Designing a minibinder against LicR_1

The binder covers a surface of the bacterial protein LicR_1 where helices meet loops, presenting a mixture of hydrophobic, aromatic and charged side chains.

The target sequence, which may be one domain of the protein: MLDKYFDASHFRIVEGEIDQQTLFKTLCDQLHEEGFVDAAFLDSVIEREAIVSTLLGDGIALPHALGLLAKKTVVYTVLAPQGIAWGDETAHVIFLLAISKSEYEEAMTIYDIFVTFLRETRHDAPLRMSEFYAI

The starting design, a helical minibinder of 87 residues: QSYLEFLKDLKRRDLKLYRLFKDYFERGPKPMSKKEVLELLKKHGVSFKDFLIYAKLMLNHLYFTPDPDKKQIKKLVNSIEIVEKAQ

In silico complex, binder last:
């Protein structure tokens, strides 16, 4: 399950200062160049986040677009050990979801992974994810 | 409709949360008051943290449908905001 939508080319560790808008642009521009999304995706992610924060607690955020806007499905993982400002809170693990219409049913199974991860309240969550991707 | 698929999946994983969200949606599409939301959480013994996790996942699910139910989305957003401020 993780192998299909999670890969090393869609994984970053952010060690310095970056704001949320710059992060969204950086990730969405790459996905656009790679053919996962079109140019409208970035604005849709920004619009969705403004409705109600995608921060799910314990420093974990799941930014995504309104609707099924991706051409191909991918999860872009970002670890930010020092944190990225996310409204009045801070995100340390970010999963940007690009979900295509044809893979809608599989989007539900991705949420199972996140529910399991989110119930683990640990300071080492970013490190554990880094080790997972390093296999 | 779309929330029914999420409830089916939730029933397999967490019966308490399943019962909470079933009750929540069966009350209709109108936004709930702060008192009603907090009483619902107390009735089902669901923590603010668990509610927020699953409500935000439900919200994501509602947006991923081809024809999103705008009334249920508005209701859920309002309830999330209530619980976030009460946390």
């Amino acid at each position: 399950m993780l192998d299909k939508y999670f890969d090393a080319s869609h994984f970053r560790i952010v060690e310095g200062e970056i704001d949320q808008q710059t992060l969204f642009k950086t990730l969405c521009d790459q996905l656009h160049e790679e053919g996962f999304v079109d140019a409208a995706f970035l604005d849709s992610v920004i619009e969705r986040e403004a409705i109600v924060s995608t921060l799910l607690g314990d420093g974990i955020a799941l930014p995504h677009a309104l609707g099924l806007l991706a051409k191909k499905t991918v999860v872009y993982t970002v670890l930010a050990p020092q944190g990225i400002a996310w409204g009045d809170e801070t995100a340390h693990v970010i999963f940007l979801l690009a979900i295509s219409k044809s893979e809608y049913e599989e989007a539900m199974t991705i949420y199972d992974i996140f529910v399991t991860f989110l119930r683990e309240t640990r300071h080492d969550a970013p490190l554990r994810m880094s080790e997972f991707y390093a296999i | 409709q779309s929330y029914l698929e999420f409830l089916k999946d939730l029933k397999r994983r967490d019966l308490k949360l399943y019962r909470l969200f079933k009750d929540y949606f069966e009350r209709g599409p109108k936004p709930m008051s702060k008192k009603e939301v907090l009483e619902l959480l107390k009735k089902h013994g669901v923590s603010f943290k668990d509610f927020l996790i699953y409500a935000k996942l439900m919200l994501n699910h509602l947006y991923f449908t081809p024809d999103p139910d705008k009334k249920q989305i508005k209701k859920l957003v309002n309830s999330i905001e209530i619980v976030e401020k009460a946390q």

All structures and binding changes here come from computer prediction, with nothing measured in the lab. Each design adds one mutation to the baseline, meaning the best design so far, and is ranked against it.

Q: Is E5P, in the binder's first helix, a neutral change as far as binding goes?

A: No, it's predicted to be beneficial, and it joins the baseline. Neither glutamate nor proline touches the target steadily in this comparison. Elsewhere, binder P66 meets target Y104 and binder I80 meets target V52, while binder F6 leaves target M108. Proline restricts the backbone, so the gain may come indirectly from how the helix sits.

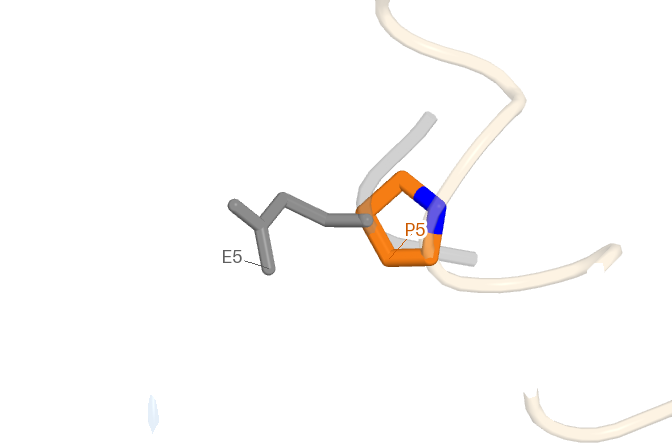
E5P, with no target residue near enough to draw; close-ups show the old side chain in gray, the new in orange and any target residues in blue. Only one of the repeated predictions is pictured each time, with dashes for its possible hydrogen bonds; a bond that most other predictions lack is treated as absent in the text.

Q: In the computational model, does D14N, in the loop after that helix, tighten or loosen the complex?

A: It loosens the modelled complex, so D14 stays. The aspartate forms a salt bridge with target R119, whereas asparagine finds no lasting partner. Their sizes are similar, which points to the negative charge as the useful feature.

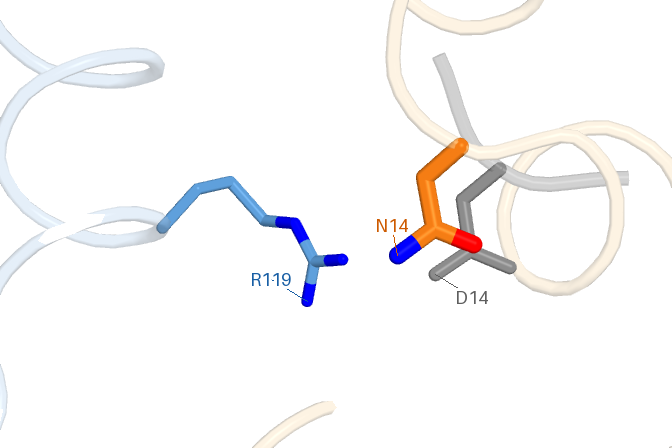
D14N beside target R119.

Q: Does R13M, in the first helix, damage binding to the target?

A: It doesn't; predicted binding is stable, and the baseline keeps R13. Arginine lies against target D112 and V115, forming a salt bridge with the former. Methionine loses that bridge but retains V115, and its backbone hydrogen-bonds to target R119. These changes may roughly cancel.

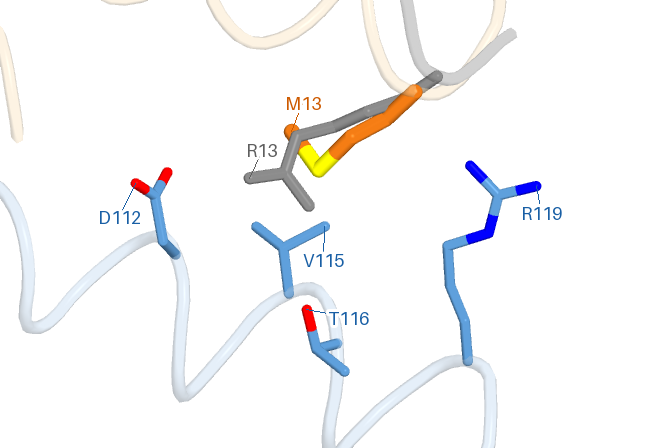
R13M with target D112, V115, T116 and R119.

Q: Is H44Y, in the third helix, neutral for binding?

A: Yes, it's predicted to be neutral, and the baseline stands. Neither ring makes steady contact with the target, which probably explains the indifference.

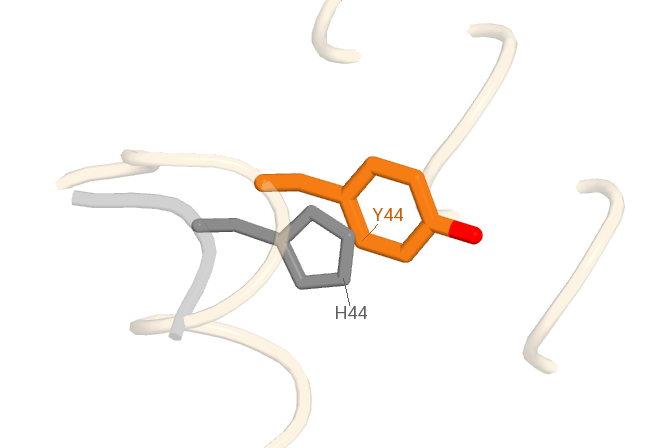
H44Y, with no target residue close enough to show.

Q: Does N60A, in the fourth helix, tighten or loosen the modelled complex?

A: It tightens the complex in the model and is carried forward. Asparagine hydrogen-bonds to target R48 and H64 and rests against H64 and Y111. Alanine gives up those bonds but still touches H64, and its backbone hydrogen-bonds to Y111. Binder F64 also gains contact with target G67. A smaller residue may seat the helix well enough to outweigh the lost bonds.

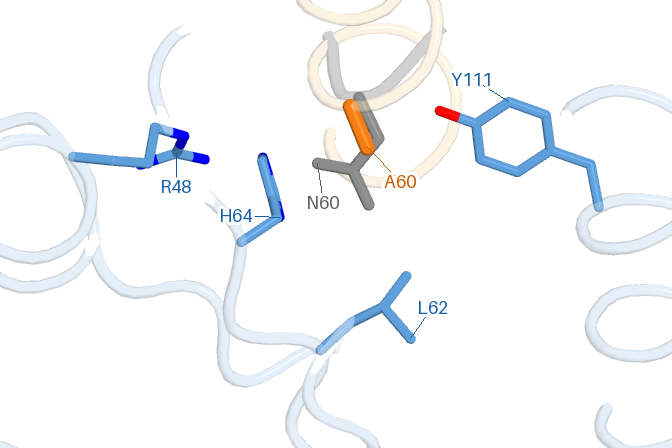
N60A among target R48, L62, H64 and Y111.

Q: Does V77L, in the fifth helix, damage binding?

A: It does; predicted binding suffers badly, and V77 stays. Both side chains touch target I51 and V52, though binder E81 loses its contact with V52. That hardly explains so large a drop; perhaps the longer leucine fits poorly here.

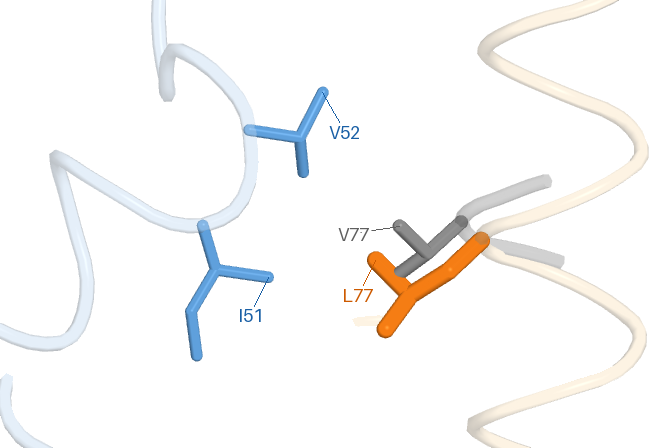
V77L against target I51 and V52.

Q: Is I80M, further along the same helix, a neutral change?

A: No, it's predicted to be strongly detrimental and is dropped. Isoleucine only grazes target V52, while methionine settles against it, and binder E81 again loses V52. New contacts appear elsewhere, so the cause is unclear, but this patch may tolerate longer side chains poorly.

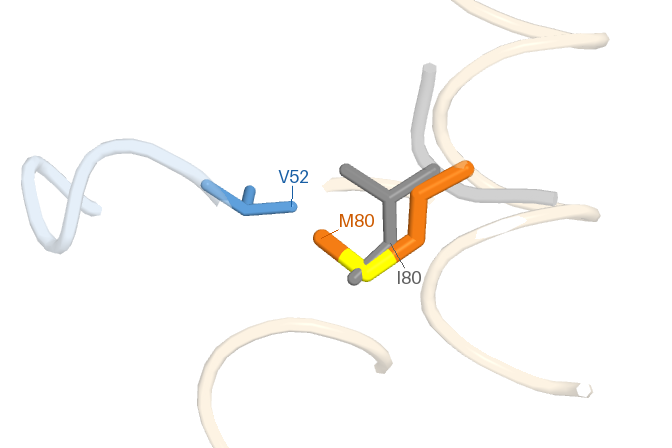
I80M next to target V52.

Q: In the model, does D9I, in the first helix, tighten or loosen the complex?

A: It tightens the predicted complex and enters the baseline. Aspartate holds a negative charge close to target D112, itself negative. Isoleucine instead nestles against target Y111, D112 and V115. Binder F6 also reaches V115, and binder I53 meets target L56 and L118. Relief of repulsion and added hydrophobic contact probably both contribute.

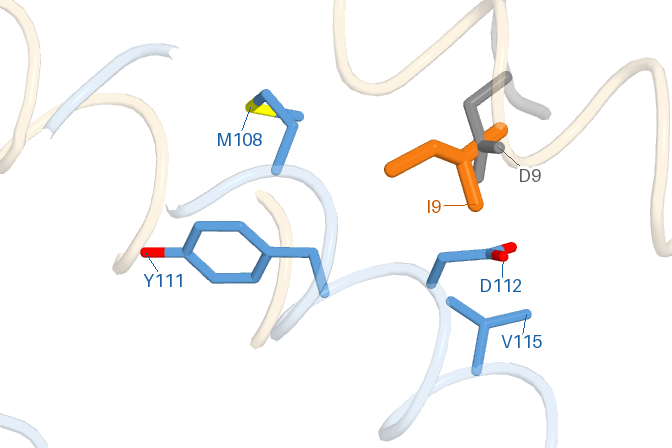
D9I with target M108, Y111, D112 and V115.

Q: Does L57M, in the fourth helix, harm binding?

A: It doesn't; computed binding holds steady, and L57 remains. Leucine touches target Y111 and F114, and methionine extends that reach to L56, V115 and L118. Either hydrophobic side chain seems adequate, and the wider contact brings no clear benefit.

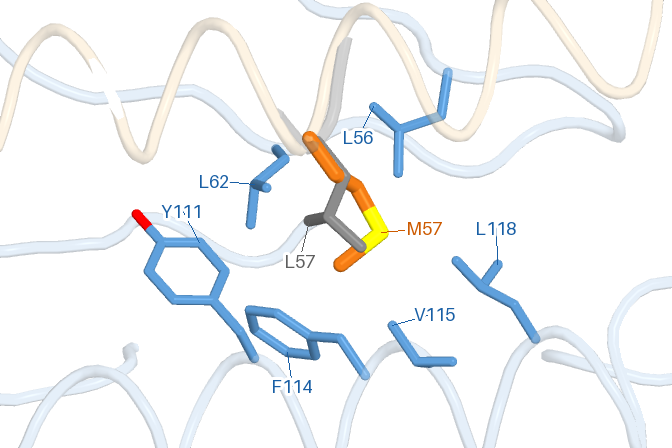
L57M among target L56, Y111, F114, V115 and L118.

Q: Is F6M, in the first helix, neutral as far as binding goes?

A: Yes, neutral in the prediction, so the baseline keeps F6. Phenylalanine rests on target Y111 and V115. Methionine holds only Y111, but binder L10 now touches V115, which may compensate.

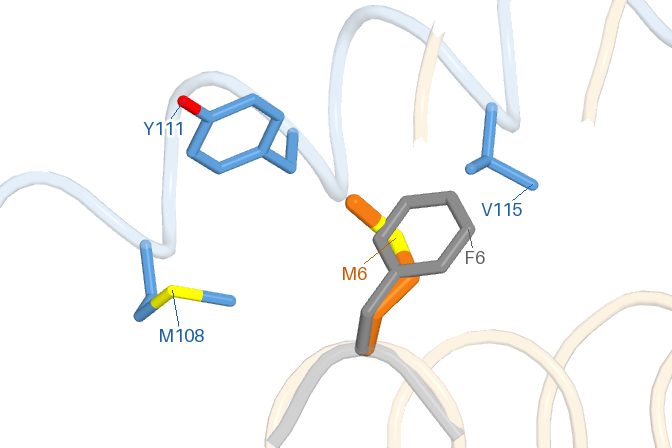
F6M near target M108, Y111 and V115.

Q: Does L57K tighten or loosen the modelled complex?

A: It loosens it greatly in the model and is set aside. Lysine keeps leucine's contact with target Y111, loses F114 and forms a salt bridge with D112. The binder shifts position, and its P5 and F6 lose their target contacts. A new salt bridge apparently cannot repay the cost of putting a charge into this hydrophobic patch.

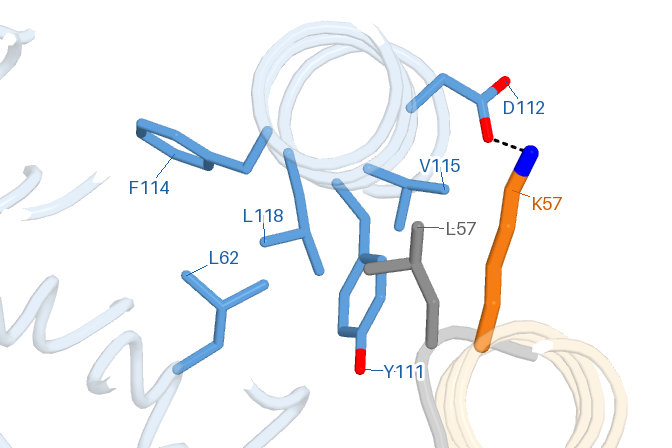
L57K with target Y111, D112, F114 and V115.

Q: Does the opposite charge, L57E, damage binding?

A: It does; predicted binding suffers severely, and leucine stays. Glutamate also loses target F114 and sits near the like charge of target D112, while binder F6 and I9 lose hold of target Y111. Since both charges fare badly and methionine is tolerated, hydrophobic character seems to be the requirement.

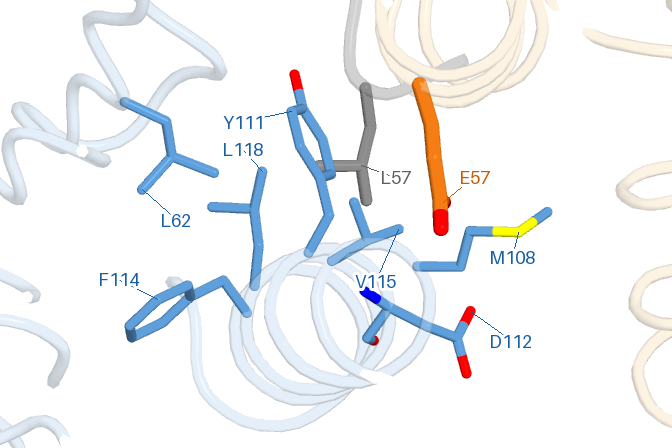
L57E with target Y111, D112, F114 and V115.

Q: Is K56S, at the neighboring position, a neutral change?

A: No, it's predicted to be highly detrimental, so K56 is retained. Lysine hydrogen-bonds to the backbone of target S53 and L55 and lies along L56. Serine keeps only the L56 contact, presumably because it is too short to reach the backbone of that loop.

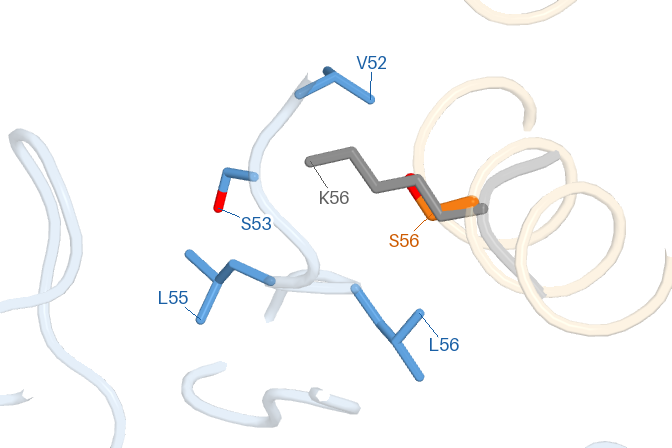
K56S beside target V52, S53, L55 and L56.

Q: In the model, does A60L, in the fourth helix, tighten or loosen the complex?

A: It loosens the computed complex sharply, and alanine stays. Where alanine touches just target H64, leucine also reaches L62, L97 and Y111. Yet binder L57 loses target Y111 and F114, and binder I53 loses target L118. The extra bulk may disturb its neighbors' packing, consistent with alanine also outranking asparagine.

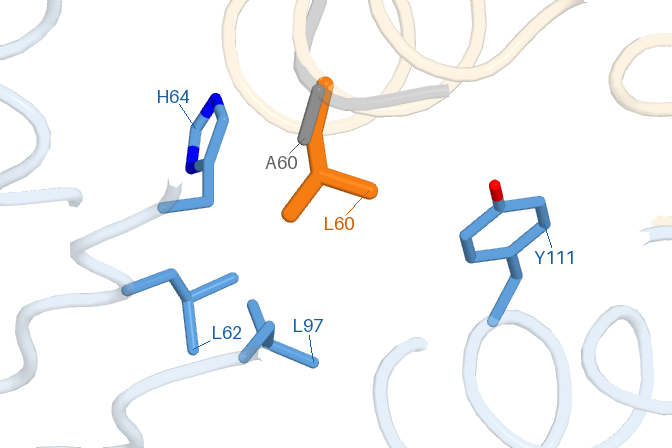
A60L among target L62, H64, L97 and Y111.

Q: Does F64L, in the loop after the fourth helix, damage binding?

A: It doesn't; predicted binding improves, and the mutation joins the baseline. Leucine keeps phenylalanine's contacts with target H64, G67, L97 and I99, giving up L68. Next door, binder T65 now touches and hydrogen-bonds to target Y104. The smaller hydrophobic residue may let the loop settle more comfortably.

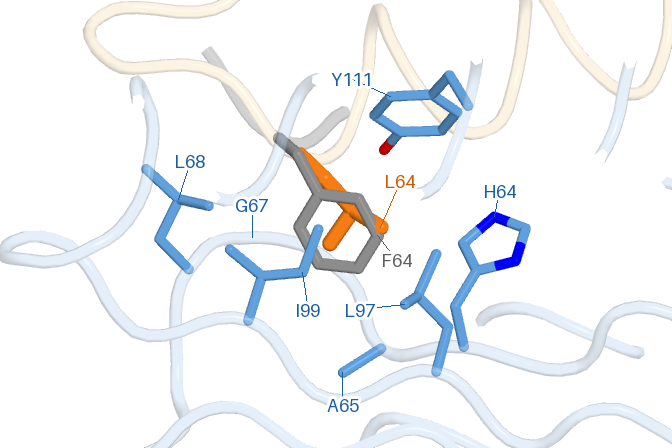
F64L with target H64, G67, L68, L97 and I99.

Q: Is Y54R, in the fourth helix, neutral for binding?

A: Yes, it's predicted to be neutral, and Y54 stays. Tyrosine lies against target V115 and L118; arginine keeps V115 and hydrogen-bonds to its backbone. Binder R13 gains a hydrogen bond to target T116, but binder D14 loses its salt bridge with target R119, so gains and losses plausibly balance.

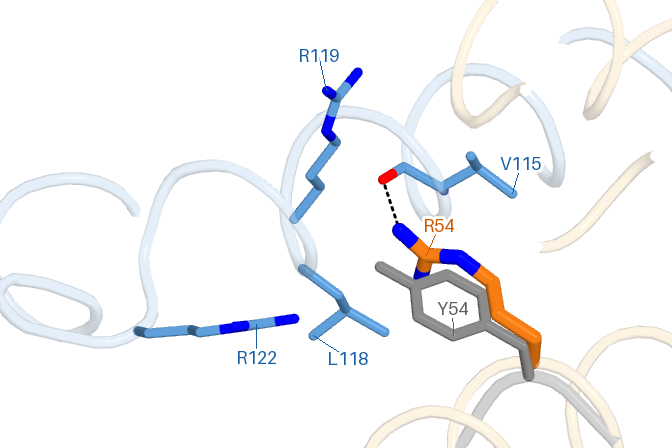
Y54R near target V115, L118, R119 and R122.

The best design of the series carries E5P, D9I, N60A and F64L. Its predicted binding is far better than that of the start, and its interface is modelled with confidence.

Its sequence: QSYLPFLKILKRRDLKLYRLFKDYFERGPKPMSKKEVLELLKKHGVSFKDFLIYAKLMLAHLYLTPDPDKKQIKKLVNSIEIVEKAQ

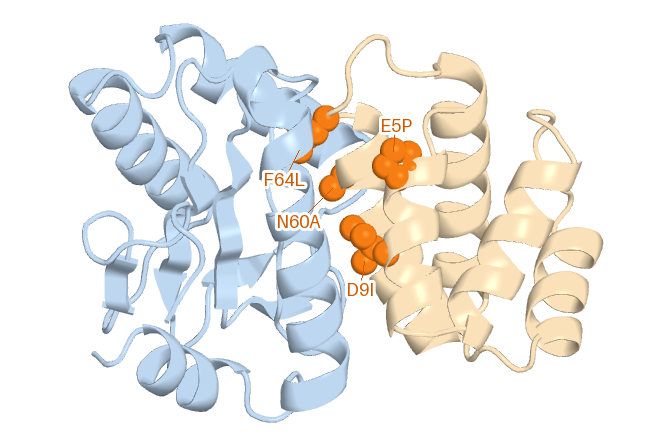
The whole final complex, with the target pale blue, the binder pale orange and side chains that differ from the start as orange spheres.

What, then, does this target want from a binder? Against the target helix bearing Y111, F114 and V115, the predictions favor hydrophobic side chains: isoleucine at binder position 9, leucine or methionine at 57, and phenylalanine or methionine at 6. Around target H64, they favor a small alanine at binder position 60 and leucine over phenylalanine at 64. Proline is preferred to glutamate at 5, perhaps for its effect on the backbone.

Among polar contacts, the predictions favor binder K56 reaching the target's loop backbone and binder D14 pairing with target R119, while binder positions 13, 44 and 54 tolerate the replacements tried. They argue against either charge at binder position 57, an acid at 9, a short side chain at 56, bulk at 60, and longer replacements for V77 and I80 beside target V52.